The starting design was a 115-residue nanobody set against a largely helical patch of 2-C-methyl-D-erythritol 2,4-cyclodiphosphate synthase, an enzyme of isoprenoid precursor biosynthesis. All structures and binding effects described here were computed, not measured.

Target sequence: MRVGIGYDVHPLRAGRDLILGGVRIDHPTGLDGHSDADVLTHAVIDAVIGAAGLGDIGTLFPATDPLFKDASSLDMLSSAMEAVRGAGYRVVNVDCTLIAQEPRLQPHMAAMKSKLAERVGTDQVNIKGKSPEGLGALGQMAGIAAQAVATIEEVKHSPPPGAARRPPQGVGR

Starting nanobody, numbered sequentially rather than by an antibody scheme: QLQLVESGGGLVQAGGSMRLSCAASRNIILFIPGWHRQAPGKQRELVAKIAFVFIAYADSVKGRFTISRDNTKNTVYLQMNSLKVEDTAVYYCAARDLLTGDEYWGQGTQVTVSS

Predicted complex (target, then binder):
């Protein structure tokens, strides 16, 4: 069992789309950044690759590589999960905190959870919305932040179904 | 530490098809593989690369070339269709180690497209 954490924050700007957990939310401001600035999905990416020991989002998706220009954060999560599975792990659960003064996030939680769970490969994705209570920059609506914690476990080989089973040999790939 | 061996090159008529293969000496799931080419008297250029779900092609080959990988065979492919004389080059397989940043290169395979 391994654990990773992720954190991300982006400023709110007029004229930007607000995308959280892959869900477009109707709102006068959106998050500013290089990609779609999906702060929740970025935190989840950092958590899963951190748990796998693969560095951070910048390790897999360098801002200097034009291959990732305009990439959607959900596609980046799918790629991160290919790397996590390639390292021999699967996600057990993800727990998230989404910190926003506005908009109200509760109507969107089920859709965000569903889009993240689909990419992560488990329904064990939880998202908590928290108000900064009007305090500080986040409470003055300068930005939105997200935190994520992910647990991962090693994937074990299964013996062939319906046959007399032998113990796995020390020949792996 | 990683060896890459290209195969499948040779002579083909313009308009024809060819598939290049790049066999890796070990699992390359945590590498970013790609194909490059160098025509006579020209600089080496990126043809295609595949980074998980993201794929990029040079503008000159879009719609004609397809990069793919088979993780069970540790092999990367370049399917080349509608070949043109200007596709004539030595084609190199490359892969970048995701964790170290080290790049590994094959010896190259000649592709010659005749009119």
């Amino acid at each position: 069992m391994r654990v990773g954490i992720g954190y991300d924050v982006h400023p709110l700007r007029a004229g930007r789309d607000l995308i959280l957990g892959g869900v477009r939310i109707d709102h006068p401001t959106g998050l500013d950044g290089h990609s779609d600035a999906d702060v929740l999905t970025h935190a989840v990416i950092d958590a899963v690759i951190g748990a796998a020991g693969l560095g951070d989002i910048g390790t897999l998706f360098p801002a200097t590589d034009p291959l990732f220009k305009d990439a959607s954060s959900l596609d980046m999560l799918s790629s991160a999960m290919e790397a996590v599975r390639g390292a021999g792990y699967r996600v057990v659960n993800v727990d998230c905190t989404l910190i926003a003064q506005e908009p109200r996030l509760q109507p969107h939680m089920a859709a965000m959870k569903s889009k993240l769970a689909e990419r992560v490969g488990t329904d064990q994705v939880n998202i908590k919305g928290k108000s900064p209570e009007g305090l500080g920059a986040l409470g003055q609506m300068a930005g939105i932040a997200a935190q994520a914690v992910a647990t991962i476990e090693e994937v074990k080989h299964s013996p062939p179904p319906g046959a007399a089973r032998r113990p796995p040999q020390g020949v792996g790939r | 530490q990683l060896q890459l061996v290209e195969s499948g090159g040779g002579l083909v008529q313009a308009g024809g098809s060819m598939r290049l293969s790049c066999a890796a000496s070990r699992n390359i799931i945590l590498f970013i593989p790609g194909w490059h080419r160098q025509a006579p008297g020209k600089q080496r250029e990126l043809v295609a690369k595949i980074a998980f779900v993201f794929i990029a092609y040079a503008d000159s080959v879009k719609g004609r070339f397809t990069i793919s990988r088979d993780n069970t065979k540790n092999t990367v492919y370049l399917q080349m269709n509608s070949l043109k004389v200007e596709d004539t080059a030595v084609y190199y397989c490359a892969a970048r180690d995701l964790l170290t940043g080290d790049e590994y290169w094959g010896q190259g395979t000649q592709v010659t497209v005749s009119s």

CDR2 supplied much of the interface. Its F54 nestled among target residues F61, L67, F68, A71, D75 and M76, its F52 lay against the helix bearing S79, E82 and A83, and its K49 formed a salt bridge with target D65. From CDR1, I29 touched target G86 and L30 touched target L54 and A83. From CDR3, L98 and L99 rested on target L60 and L54, respectively. Each new design was made from the best one so far, called the parent.

## Design 1: I29Q

One would expect the I29Q variant to bind about as tightly as its parent. In CDR1, glutamine kept isoleucine's contact with target G86 and added a hydrogen bond to the backbone of E82. Other polar contacts appeared, including a salt bridge from binder R69 to target E82, but binder L30 lost its packing. The gains and losses may have cancelled, and the parent stayed.

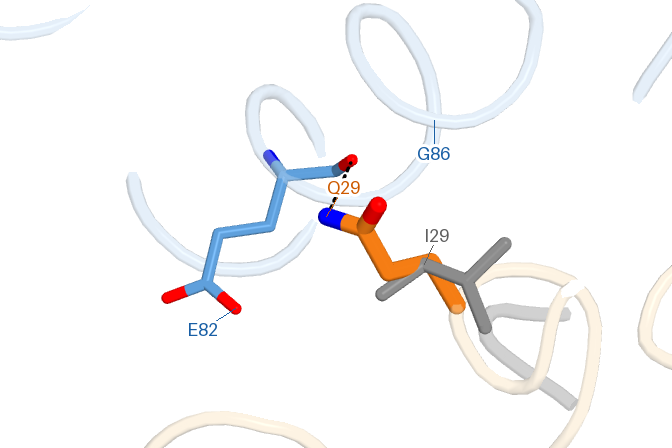
I29Q beside target E82 and G86, with the old side chain in gray, the new one in orange and target residues in blue. Only one of the repeated predictions is pictured each time, with dashes for its possible hydrogen bonds; some don't hold up in repeat predictions, and the text doesn't count them.

## Design 2: K49F

K49F was predicted to reduce affinity sharply. The CDR2 lysine had paired with target D65 while leaning on L67, and with phenylalanine the nanobody could not be placed reliably. Putting a nonpolar ring where a carboxylate had found its partner was a plausible cause. The mutation was dropped.

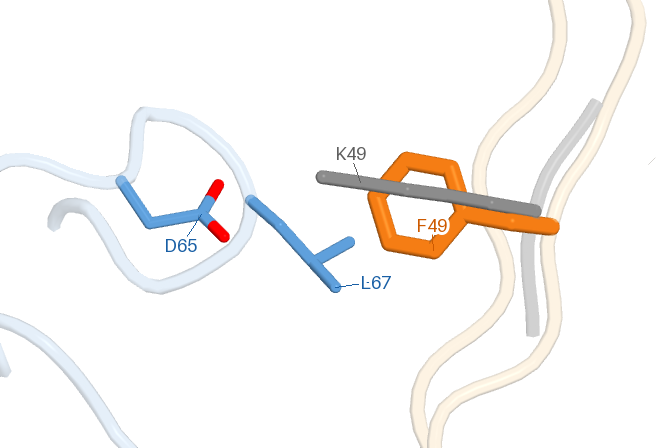
K49F with target D65 and L67.

## Design 3: F52K and V53L

Introduced together into CDR2, F52K and V53L were a large setback for predicted binding. Binder F52 had covered target S79, E82 and A83, while V53 touched target D75 and hydrogen-bonded through its backbone to S79. No dependable binding arrangement emerged for the variant, and it was discarded. Losing the aromatic ring may have hurt, but the two effects could not be separated.

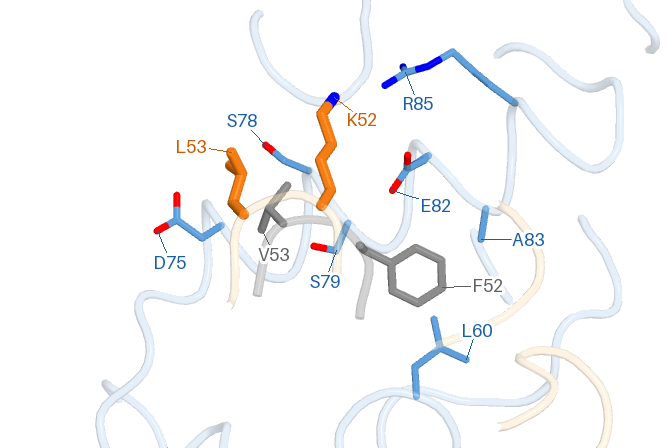
F52K and V53L near target residues including D75, S79, E82 and A83.

## Design 4: F54Q and L99M

F54Q in CDR2, combined with L99M in CDR3, greatly weakened modelled binding. The parent's F54 had occupied a mostly hydrophobic pocket, and its L99 had touched target L54. The variant gave no trustworthy complex to inspect. Chemically, a polar amide in that pocket looked more disruptive than exchanging leucine for methionine, though this remained an inference. Neither mutation was kept.

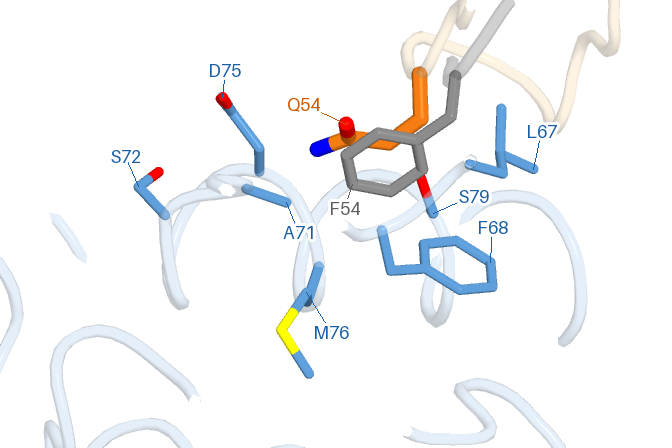
F54Q among target residues including L67, F68, A71 and M76.

## Design 5: V53I and L99S

The V53I and L99S variant was expected to bind about as well as the parent. Binder I53 still touched target D75, although the backbone hydrogen bond to S79 disappeared, and the smaller S99 still reached target L54. Binder L30 also lost target A83, and binder F54 lost target F61. These particular contacts seemed to contribute little, and the parent was retained.

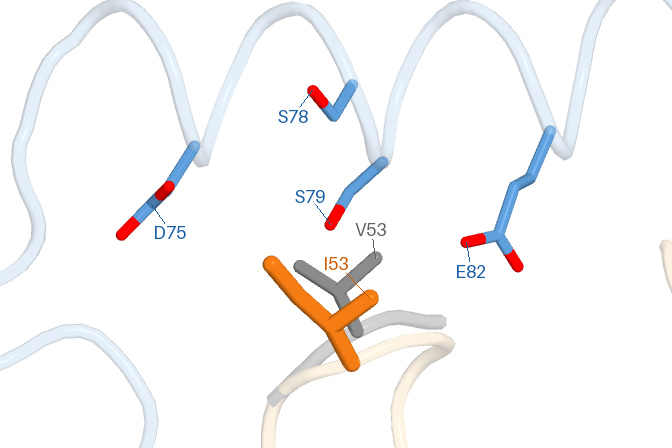
V53I with target D75, S78, S79 and E82.

## Design 6: A56L

A56L was predicted to enhance affinity greatly. The CDR2 alanine had only grazed target L67, whereas leucine packed against both P66 and L67. Binder F52 also gained target F61, while I29 and L30 in CDR1 let go of target G86 and L54, respectively. The longer side chain probably helped by burying hydrophobic surface that a methyl group could hardly reach. This design became the parent.

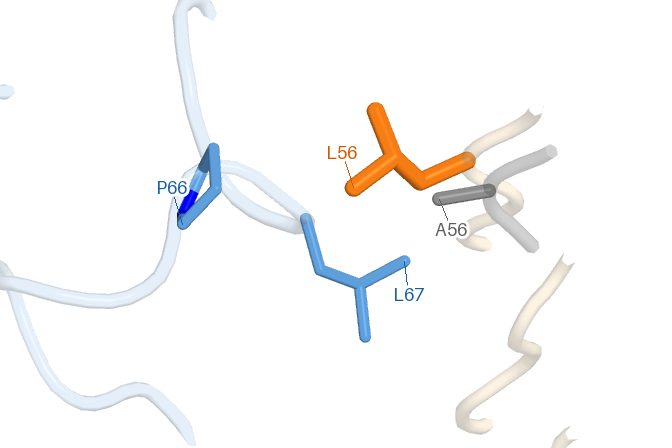
A56L beside target P66 and L67.

## Design 7: I55T and G101K

Together, I55T and G101K were an improvement for computed binding. Binder position 55 only brushed target L67 before and after. In CDR3, glycine had made no lasting contact, and lysine just reached target T59 and P62. Such faint contacts did not explain the gain or show which mutation produced it. Both were carried forward.

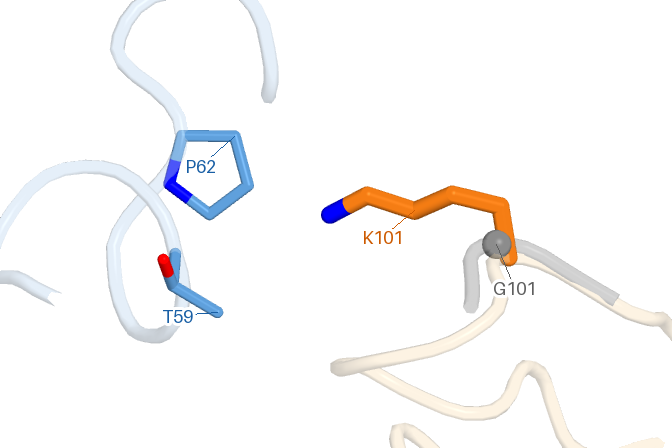
G101K near target T59 and P62.

## Design 8: I29M and L98D

I29M in CDR1, paired with L98D in CDR3, weakened predicted binding severely. Methionine touched target E82, as isoleucine had in this parent. Aspartate, however, only skimmed target T59 and L60, where leucine had packed against L60. The nanobody shifted, losing the contact of its F52 with target F61 and the hydrogen bond from its N71 to target E82. A charge beside a hydrophobic residue was the likelier problem, and the pair was rejected.

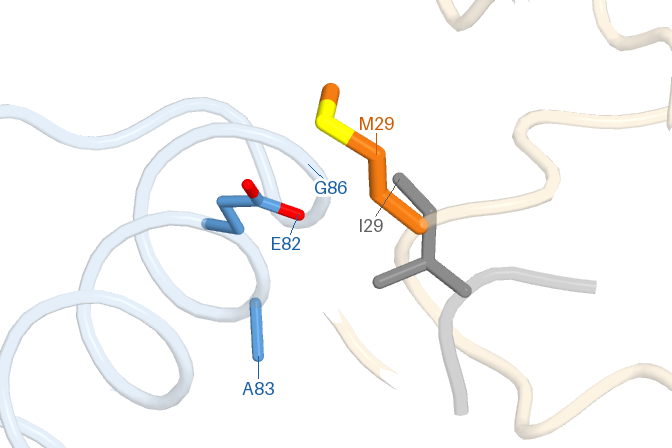
I29M with target E82, A83 and G86.

## Design 9: F31L and P33I

One would expect the F31L and P33I variant to bind more tightly than its parent. Neither CDR1 position made a persistent target contact before or after, and binder I32 between them lost its packing against target F68. The contacts therefore offered no explanation, although replacing a proline and a bulky ring might have changed how the loop settled. Both mutations joined the parent.

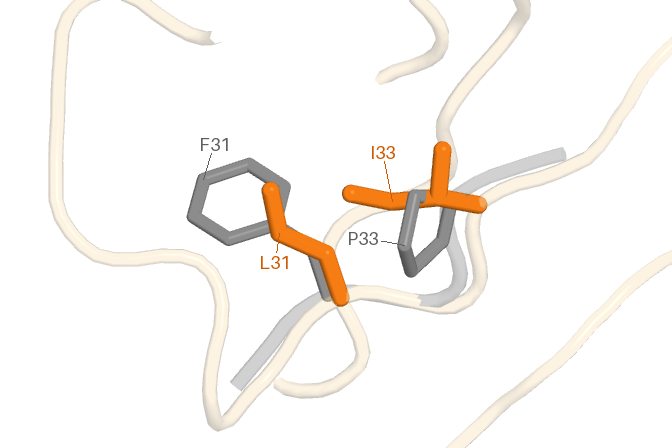
F31L and P33I, with no target residue close enough to be drawn.

## Design 10: T55I and L99K

T55I with L99K was predicted to roughly preserve affinity. The restored isoleucine remained at the fringe of target L67. Lysine kept the packing against target L54, presumably through its aliphatic stem, and added a hydrogen bond to the backbone of target G53. As with serine earlier, binder position 99 appeared tolerant of polar side chains. The parent was unchanged.

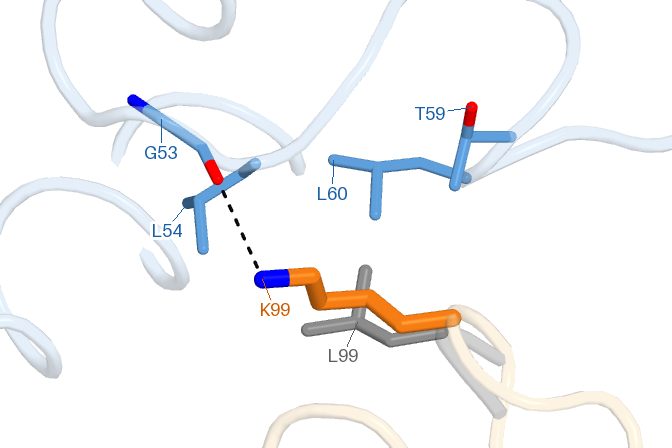
L99K with target G53, L54, T59 and L60.

## Design 11: I32Y

Introduced into CDR1, I32Y was a setback for modelled binding. Tyrosine touched target L67 just as isoleucine had, but binder A51 lost its contact with target F68. The larger ring may have crowded the neighbouring CDR2 packing, and isoleucine stayed.

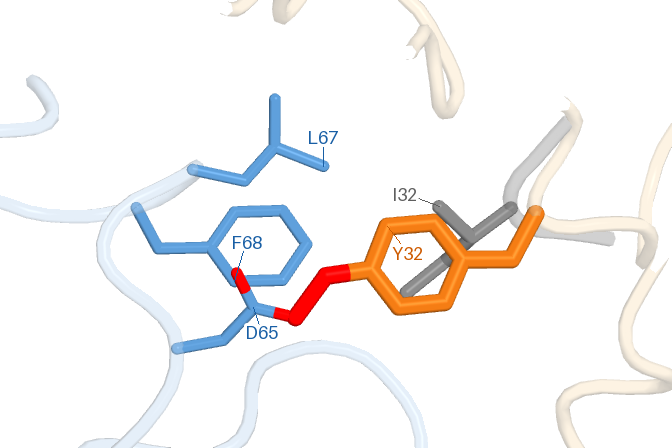
I32Y near target D65, L67 and F68.

## Design 12: K49Y and F52Y

The CDR2 mutations K49Y and F52Y weakened predicted binding. Binder Y49 still touched target L67 but replaced the salt bridge to D65 with a hydrogen bond and packing. Binder Y52 kept target F61 and S79, gained F68, and hydrogen-bonded to the backbone of L60 instead of packing against it. Binder L30 gained packing too, but I32 lost target L67 and F54 lost target F61. The new contacts apparently did not repay the lost charge pair and disturbed packing, though neither tyrosine could be blamed alone. Both were dropped.

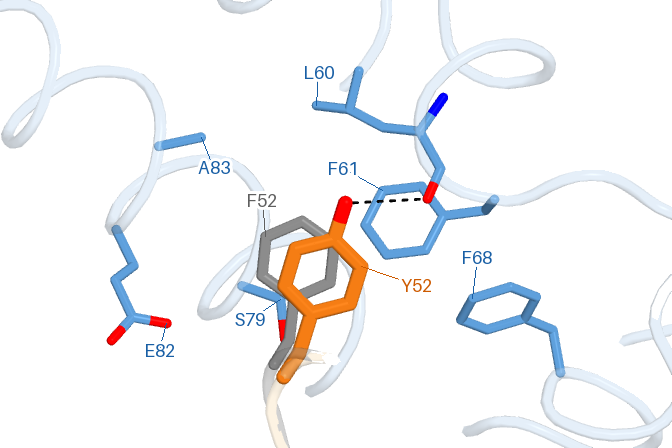
F52Y among target residues including L60, F61, F68 and S79.

## Design 13: F54V and R96K

The F54V and R96K variant was expected to bind more weakly than the parent. Valine kept target L67, F68 and A71 but no longer reached F61, D75 or M76, suggesting an underfilled pocket. In CDR3, lysine did not maintain the salt bridge that R96 had made with target D65. Binder V53 regained its backbone hydrogen bond to target S79, while L99 lost target L54. Either mutation could have contributed, and neither was kept.

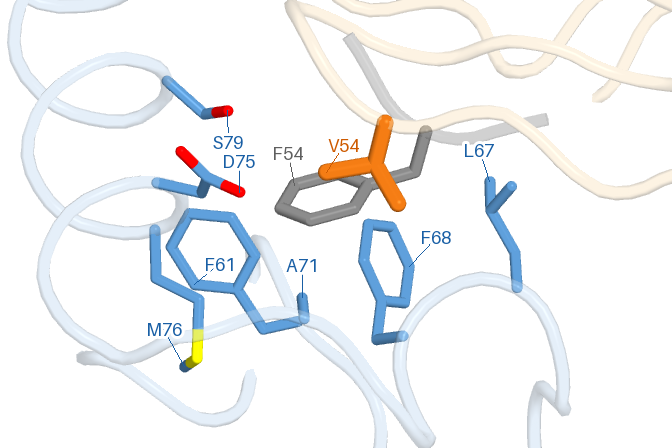
F54V among target residues including F61, L67, F68, A71 and M76.

## Design 14: I29L

I29L was predicted to leave affinity about the same, so the parent stood. Isoleucine had touched target E82 and A83, and leucine kept only E82. With glutamine also tolerated, this CDR1 position looked permissive, which pointed further toward L98D as the trouble in design 8.

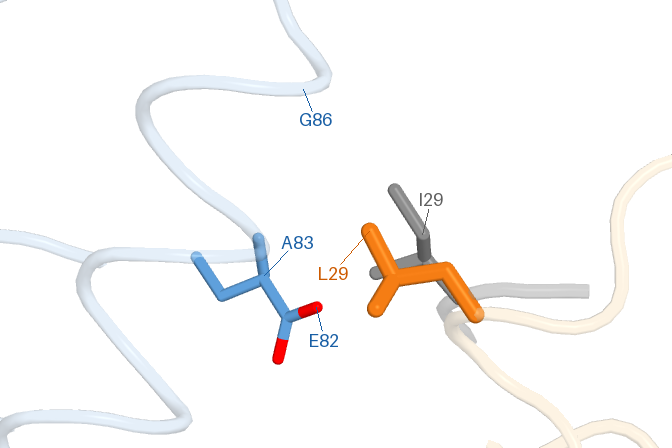
I29L beside target E82, A83 and G86.

## Design 15: R96L

On its own, R96L was a neutral change for computed binding, and it was not adopted. Leucine gave up the salt bridge to target D65 and found no stable contact, while binder I32 regained target F68. That bridge thus seemed dispensable, perhaps because binder K49 already paired with D65. This made F54V the more probable cause of the decline in design 13.

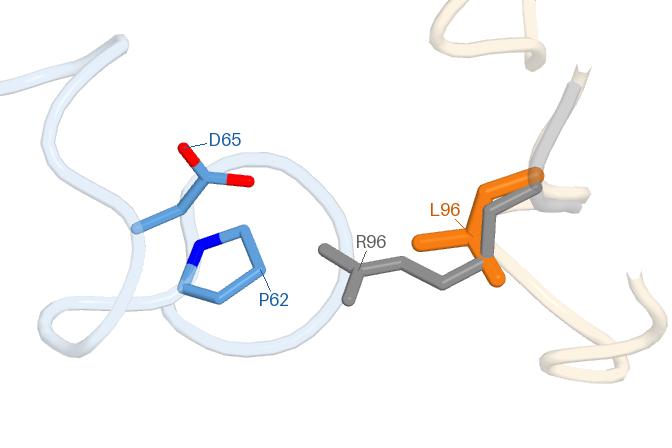
R96L with target P62 and D65.

## What this target wants from a binder

The best design was design 9, which carried F31L, P33I, I55T, A56L and G101K. It had a confidently modelled interface and was predicted to bind far better than the starting nanobody.

Final sequence: QLQLVESGGGLVQAGGSMRLSCAASRNIILLIIGWHRQAPGKQRELVAKIAFVFTLYADSVKGRFTISRDNTKNTVYLQMNSLKVEDTAVYYCAARDLLTKDEYWGQGTQVTVSS

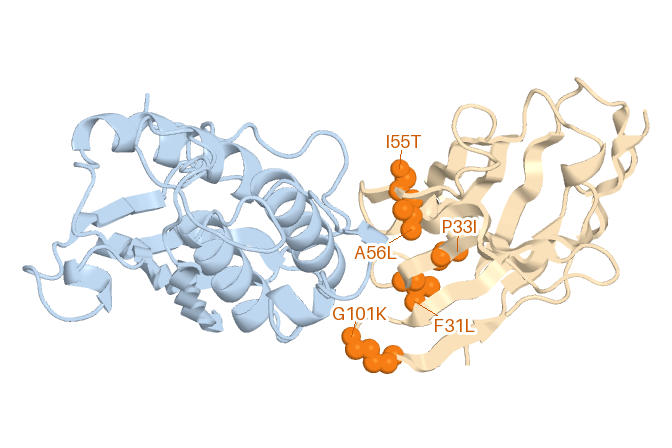
The final complex, with the target in pale blue, the binder in pale orange and side chains that differ from the start as orange spheres.

The predictions favored a hydrophobic CDR2 surface: phenylalanine at binder position 54 to fill the pocket around target F61, F68 and M76, phenylalanine at 52 against L60, F61 and S79, and leucine at 56 over P66 and L67. That leucine gave the clearest individual gain. Around this core, they favored lysine at 49 to pair with target D65, isoleucine at 32 against L67 and, probably, leucine at 98 against L60. Framework residues R69 and N71 added polar contacts with target E82, although neither was varied.

Binder positions 29, 96 and 99 appeared more forgiving, and extra hydrogen bonds at 29 and 99 brought no net predicted gain. The pairs I55T with G101K and F31L with P33I were favored for reasons the contacts did not reveal. The predictions argued against a nonpolar ring at 49 and a tyrosine at 32. Less directly, through paired mutations, they also argued against a small or polar residue at 54, a lysine at 52 and an acidic residue at 98.